The site on this DNA-(apurinic or apyrimidinic site) lyase from Candidatus Nanohaloarchaea mixes two kinds of chemistry. Its largely helical surface presents aliphatic and aromatic side chains alongside acidic ones, so a binder must cover nonpolar groups without leaving carboxylates cut off from water and unpaired.

Target sequence: MSQPTFSDAEKGLKINQRIKPDDLEKTRDWFVENIKGLGMKGGSHFLRNIGYGNRFAILSSHTVSVLHELDVLKFSEPPKNRKEYLEAEKKVQAFSDEIGIGIQALDLILWSYRTEKVFK

The starting binder, a 113-residue nanobody: QVQLVESGGGLVQPGRSLRLSCAASGYTGSFIYMAWYRQAPGKQRELVASILLGGFTTYADSVKGRFTISRDNGKNTVYLQMNSLKPEDTAVYYCNVGFKNYWGQGTQVTVSS

Predicted complex (target, then binder):
């Protein structure tokens, strides 16, 4: 059973050397390409969790469904490859910029709509 | 078909108030995104205020503290209360629901002495 694990990152010095704050998209690509089982969503989530990637979208099926209902995205299914992920992410970035809600806060707001607990 | 009916525009003196309304019909459920945009002559259409389902709001810097967006989900209606109006607020105001999907025809607001 192989799983991506950053606990193997007792090589933590090497991970820090791979984070290039000047080009976080290439940084995400490196982790996606080099960490077994890490996709674009997982790479975006990882970098956000360690303080980088504040412009990355976390494109879960729930978030994509709400973004489709908003007509920010034309498709209701999560991106299946890097190209689709980047295209969808650019649209979320533009939406975030236009309405003045940062992507991290927007993720939480969009997630809440399916539960309706926050908005009822 | 979704239809938007805007009302409340007009000519007013500086410092006065107006309240814009926009009622959406032909849609079952609640829009997640409702907003007011405006366009002055020779300028690009700009976001004035937006409100998400659940009450999260945003405002253009030029209207913060003076304008208030609100919504009535039972009527699928969005409002813009515009207080302390200035000549710079003169524009056609457009209702938008469904993030740029559906637009009203616009209502003129003119603030002049």
């Amino acid at each position: 059973m192989s799983q991506p694990t950053f606990s193997d990152a007792e090589k933590g010095l090497k991970i820090n050397q791979r984070i290039k704050p000047d080009d976080l998209e290439k940084t995400r690509d490196w982790f996606v390409e080099n960490i077994k089982g890490l996709g674009m969503k997982g790479g975006s989530h990882f970098l956000r969790n360690i303080g980088y990637g504040n412009r990355f979208a976390i494109l879960s099926s729930h978030t994509v469904s709400v973004l489709h209902e908003l007509d920010v995205l034309k498709f209701s299914e999560p991106p299946k490859n890097r190209k689709e992920y980047l295209e969808a992410e650019k649209k979320v970035q533009a939406f975030s910029d236009e309405i003045g809600i940062g992507i991290q806060a927007l993720d939480l707001i969009l997630w809440s709509y399916r539960t309706e607990k926050v908005f009822k | 078909q979704v239809q938007l009916v805007e009302s409340g525009g007009g000519l007013v003196q500086p410092g006065r108030s107006l309240r814009l309304s926009c009622a959406a019909s032909g849609y079952t459920g609640s829009f997640i995104y409702m907003a007011w945009y405006r366009q002055a002559p020779g300028k690009q259409r700009e976001l004035v205020a937006s409100i998400l389902l659940g009450g999260f709001t945003t405002y253009a810097d030029s209207v913060k503290g003076r304008f208030t967006i609100s919504r009535d989900n039972g009527k699928n209606t969005v409002y813009l209360q515009m207080n302390s109006l200035k000549p710079e607020d003169t524009a056609v105001y457009y209702c938008n629901v469904g993030f740029k999907n559906y637009w009203g025809q616009g209502t003129q607001v003119t603030v002049s002495s």

Residues are numbered sequentially along each chain, not by an antibody scheme, and belong to the binder unless marked as the target's. All structures and effects here are computed, and none is measured in a lab. Each variant is compared with the template, the best design up to that point.

## Y33Q in CDR1

Y33 rests against target F95 and I99. Y33Q is worth a look, because it is predicted to impair binding severely. The variant cannot be placed reliably on the target, and polar glutamine is probably a poor substitute for a ring on this hydrophobic patch.

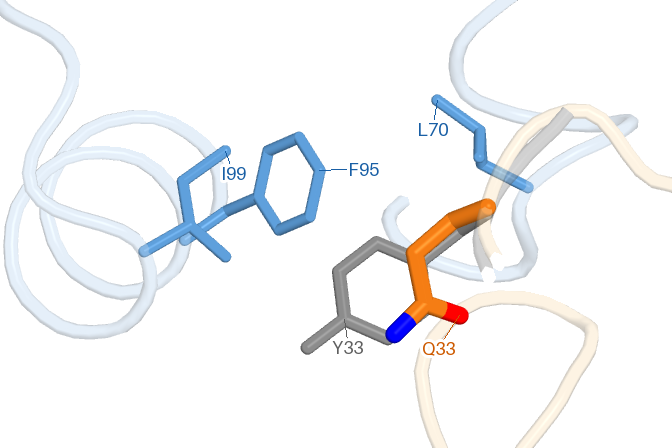
Y33Q overlaid on the template's pose, with the old side chain gray, the new one orange, and target L70, F95 and I99 blue. Throughout, dashed lines are the polar contacts of just the one model drawn; the text goes by what most predictions agree on, which may be fewer bonds.

## F99L in CDR3

F99 lies against target V72, F95 and E98. As a variant of the template, F99L is a far weaker predicted binder. No dependable pose emerges, which suggests that hydrophobic character alone cannot replace the broad phenyl ring.

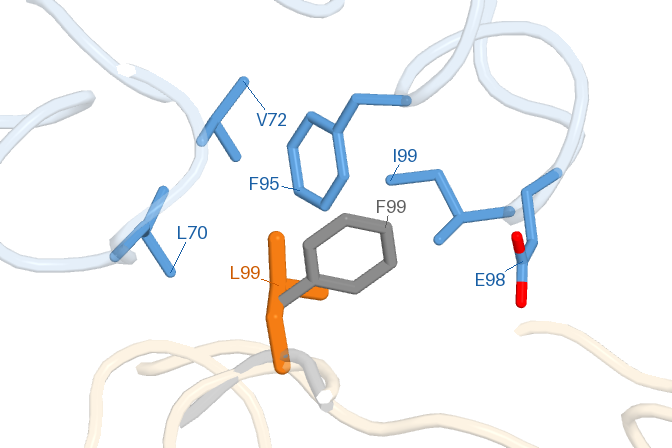
F99L overlaid on the template's pose, near target V72, F95 and E98.

## S50K in CDR2

S50 only grazes target I99. With S50K, the binder ends up binding about as well as before in the prediction, and the template stays. Lysine forms a salt bridge with target D71 and a hydrogen bond to the backbone of target E69. These occur in a different pose, so they are not simple additions to the original interface.

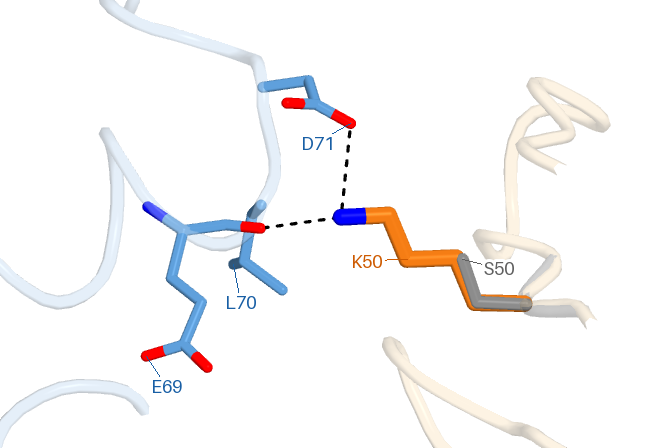
S50K near target E69, L70 and D71, with the template overlaid on the new pose.

## S50F in CDR2

The same serine, at the edge of target I99, now becomes aromatic. Consider S50F, which greatly worsens modelled binding and leaves the pose uncertain. Neither lysine nor phenylalanine clearly preserves the original arrangement, so room here may be limited.

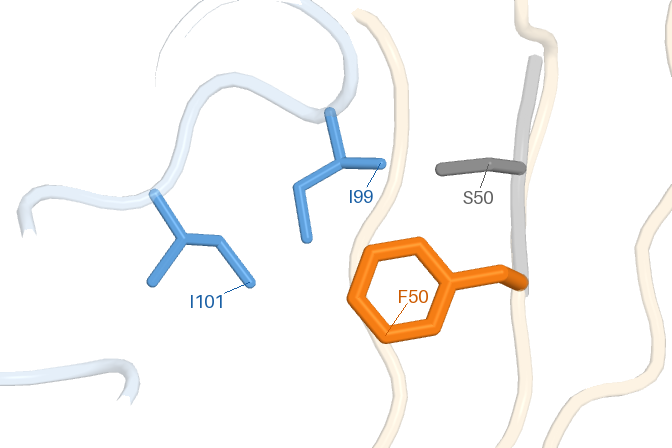
S50F beside target I99 and I101.

## G55P in CDR2

G55 has no consistent contact with the target. What G55P produces is tighter predicted binding, and it joins the template. Proline makes no steady contact either, but the pose shifts: Y27 gains a hydrogen bond to target D71, Y37 and L47 settle against target E98, and L53 loses its backbone hydrogen bond to target Y113. The benefit looks indirect, perhaps from restricting a flexible loop.

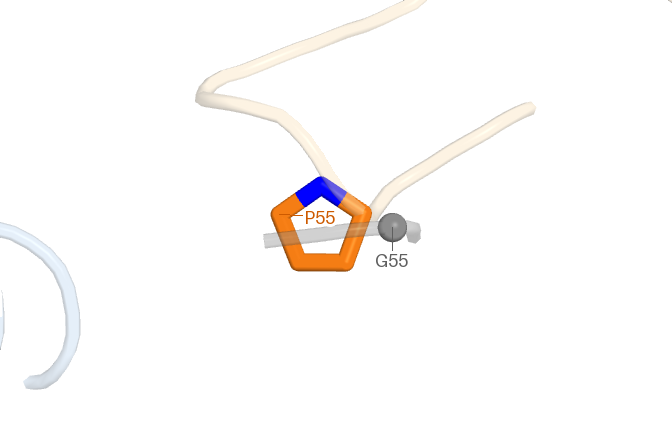
G55P, with no target residue close enough to draw.

## F99L with P55

In this template, F99 touches target V72, F95 and E98 and shares a backbone-to-backbone hydrogen bond with target L70. If this binder takes F99L, it is expected to bind much less strongly. Again there is no reliable pose, so the altered CDR2 apparently cannot compensate for the missing ring.

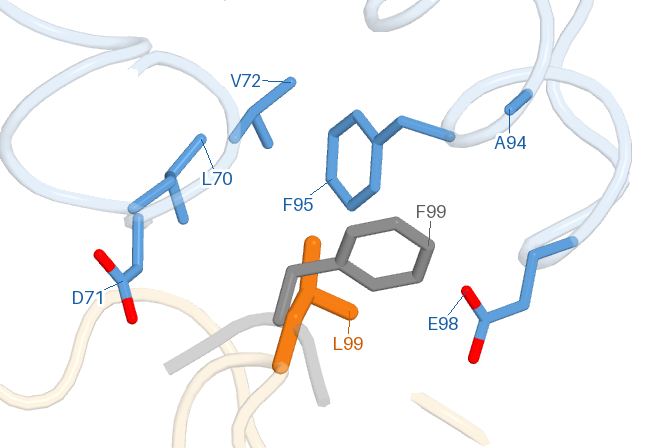
F99L among target L70, V72, F95 and E98.

## Y33F in CDR1

Y33 still sits on target F95 and I99. Y33F deserves a look, because it improves predicted binding, and it is carried forward. Phenylalanine keeps both contacts, while K100 loses its packing against target E98. Removing the hydroxyl plausibly lowers the cost of burying the ring on a nonpolar surface.

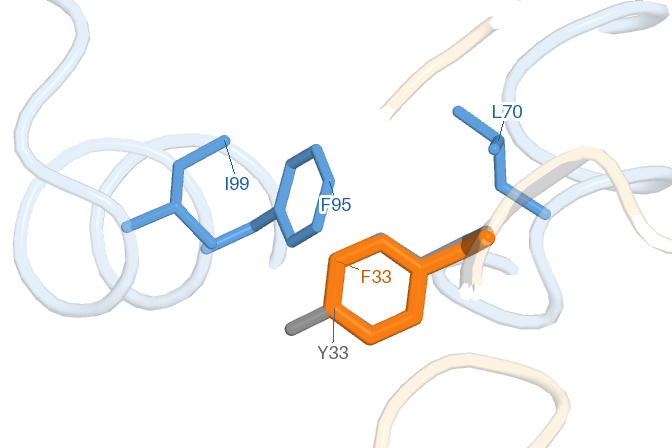
Y33F against target L70, F95 and I99.

## T58S in CDR2

T58 hydrogen-bonds to the backbone of target I99 and leans on target I99 and I101. As a variant of the template, T58S is computed to be about equally effective, and it is not kept. Serine retains both interactions with target I99 but loses target I101, while several contacts elsewhere rearrange. The threonine methyl seems dispensable.

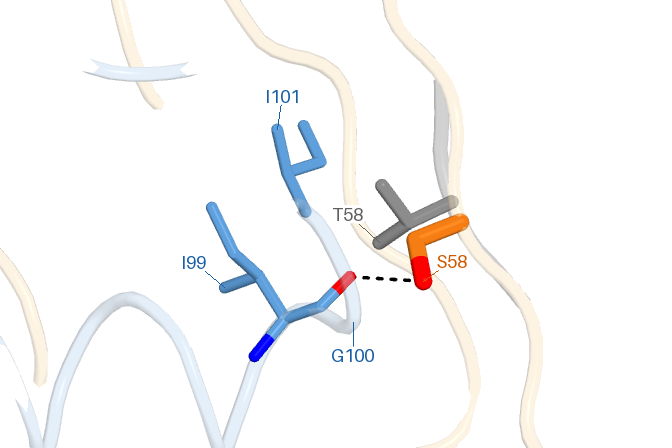
T58S beside target I99, G100 and I101.

## N101G in CDR3

N101 touches target D71 and hydrogen-bonds to it. As for N101G, predicted binding ends up about where it was, and the template keeps asparagine. Glycine has no lasting contact. The lost bond may do little more than repay the cost of taking its partners out of water.

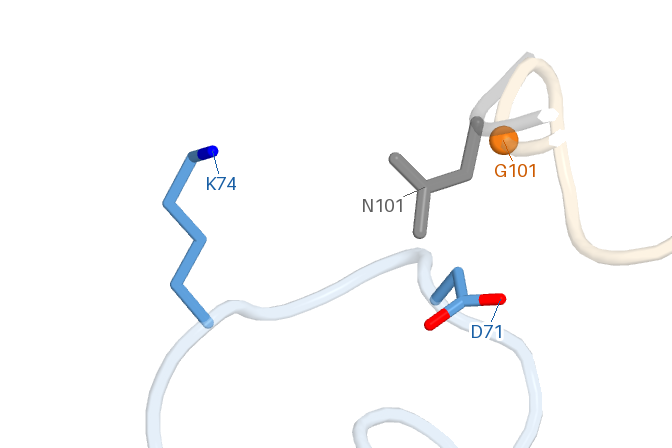
N101G near target D71 and K74.

## L53Y in CDR2

L53 nestles among target I109, L110, Y113 and F119. Consider L53Y, which worsens predicted binding. Tyrosine keeps target Y113 but trades the other three for target S112 and E116, and Y27 gains a hydrogen bond to the backbone of target E69. The larger, more polar side chain seems to fit the hydrophobic cluster less well.

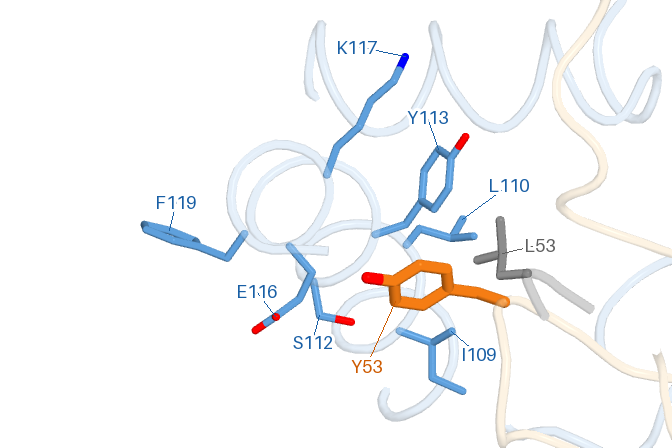
L53Y among target I109, L110, S112, Y113, E116 and F119.

## L52P in CDR2

L52 contacts target L70. What L52P produces is far weaker modelled binding, without a trustworthy pose. Proline removes a backbone hydrogen-bond donor and constrains the chain, so it may distort CDR2 as well as sacrifice the leucine contact.

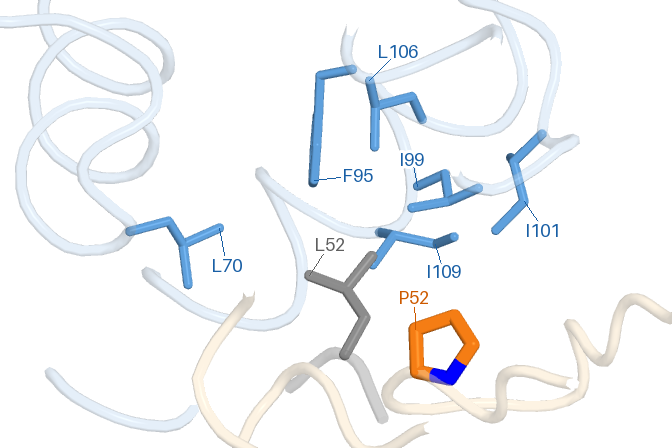
L52P near target L70, I101 and I109.

## F99L with F33 and P55

F99 still meets target V72, F95 and E98, with its backbone bonded to that of target L70. If this template is given F99L, it is predicted to bind far less strongly. Leucine touches only target L70 and F95 and lacks the backbone bond. The K100 salt bridge and Y37 packing with target E98 disappear, as does N101 packing against target D71. The ring may therefore help position its neighbours.

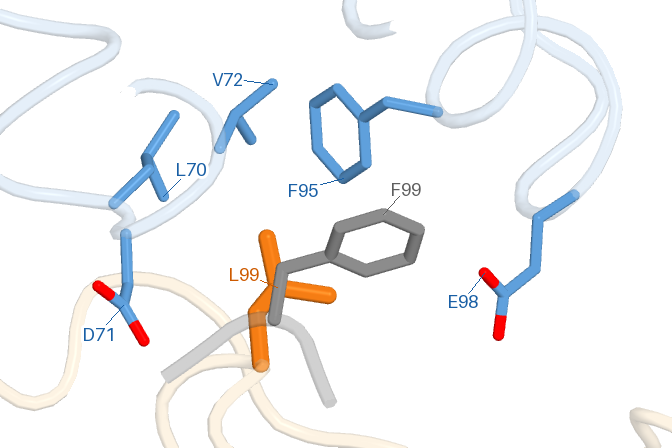
F99L beside target L70, D71, V72, F95 and E98.

## G54L in CDR2

G54 just brushes target F119. G54L is worth examining, because it impairs computed binding. Leucine finds no steady partner, and although S30 gains a hydrogen bond to target Y113, the bonds from F99 to target L70 and from N101 to target D71 are lost. The loop may need a backbone shape that glycine adopts more easily.

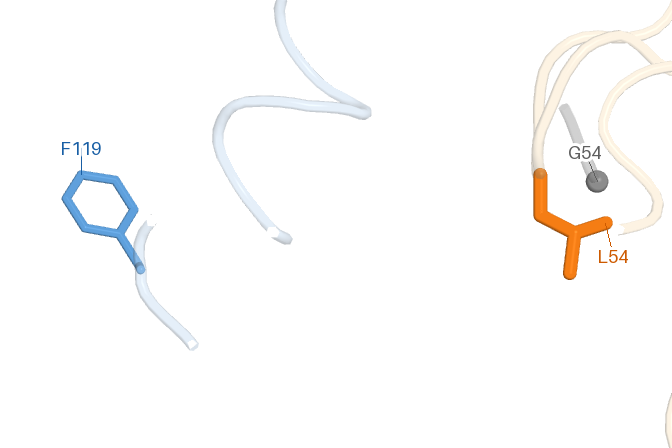
G54L near target F119.

## P55L in CDR2

In the current template, P55 touches target F119. The P55L variant is a similarly effective binder in the prediction, and proline stays. Leucine makes no consistent contact, so the earlier gain may owe more to replacing glycine than to anything unique to proline.

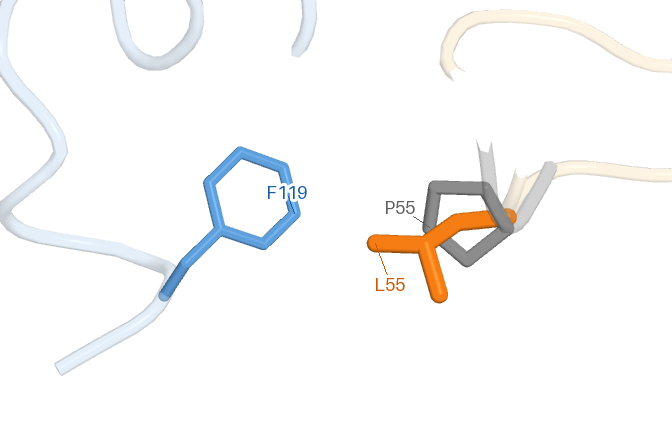
P55L near target F119.

## F33V in CDR1

F33 covers target F95 and I99. As for F33V, the binder ends up with far worse predicted binding. Valine touches target L70 instead, the pose shifts, L52 moves from target L70 to target I101, and F99 loses its backbone bond. Taken with Y33Q, this suggests that position 33 needs the reach of an aromatic ring.

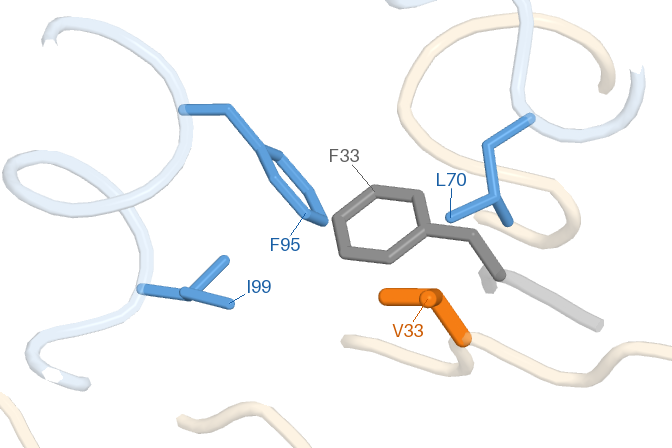
F33V beside target L70, F95 and I99.

## F99V in CDR3

F99 spans target V72, F95 and E98 and bonds to the backbone of target L70. Consider F99V, which is expected to worsen binding. Valine contacts target L70, V72 and F95 but loses target E98 and the backbone bond, while K100 gains packing against target E98. This again points to a need for the ring, though the contacts do not clearly explain why valine costs less than leucine.

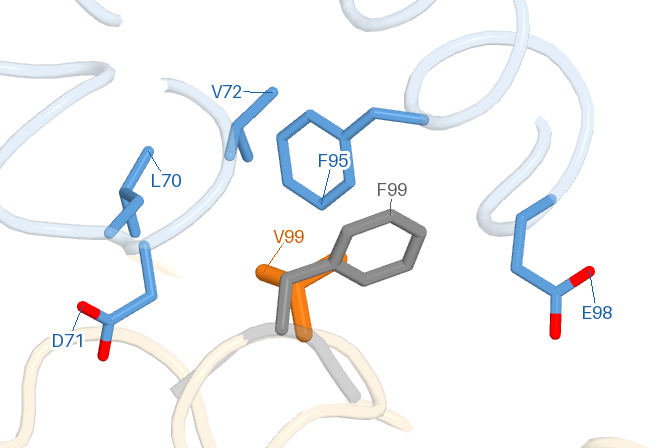
F99V among target L70, V72, F95 and E98.

## I32N in CDR1

I32 lies against target E69, L70 and Y113. What I32N produces is tighter predicted binding, and it enters the template. Asparagine hydrogen-bonds to target E69 and Y113 while still resting on the latter. F33 and L53 pick up target L70 as L52 releases it, L53 also reaches target V66, and S30 loses its hydrogen bond to target E69. An amide probably suits this polar edge better than a hydrocarbon does.

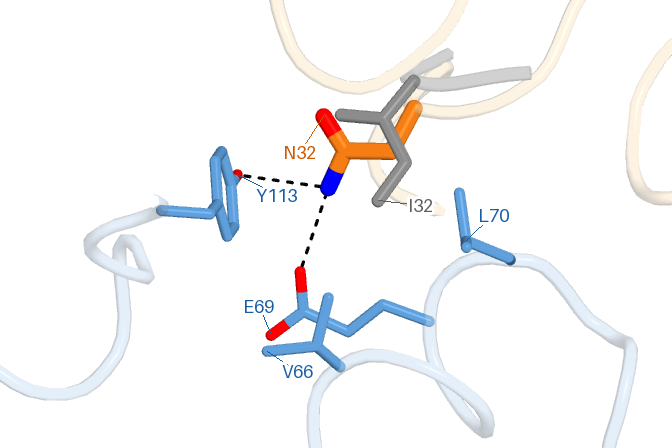
I32N among target V66, E69, L70 and Y113.

## The resulting design

The best design carries I32N+Y33F+G55P. It is predicted to bind far better than the starting nanobody, with moderate confidence in the modelled interface.

Final sequence: QVQLVESGGGLVQPGRSLRLSCAASGYTGSFNFMAWYRQAPGKQRELVASILLGPFTTYADSVKGRFTISRDNGKNTVYLQMNSLKPEDTAVYYCNVGFKNYWGQGTQVTVSS

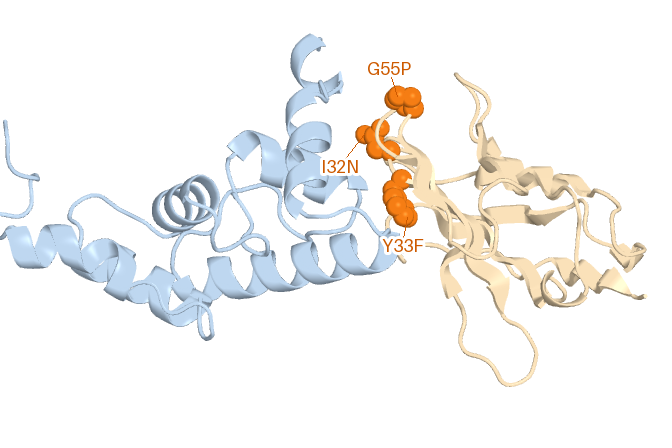
The final complex, with the target pale blue, the binder pale orange, and the side chains of I32N+Y33F+G55P as orange spheres.

## What this target wants

The predictions favor aromatic rings at binder positions 33 and 99, with phenylalanine the best of the residues tried at both. The two rings share target F95 and between them cover target L70, V72, E98 and I99. Leucine is preferred to tyrosine at 53, against target I109, L110 and Y113. At 32, a hydrogen-bonding side chain is favored beside target E69 and Y113.

Around this core, Y27 and N101 bond to target D71, and Y37 and K100 engage target E98. Only N101 among these is mutated here, and its side chain appears dispensable. In CDR2, the predictions favor glycine at 54 and proline or leucine at 55, and they accept threonine or serine at 58. They argue against glutamine or valine at 33, aliphatic replacements at 99, phenylalanine at 50, proline at 52 and leucine at 54.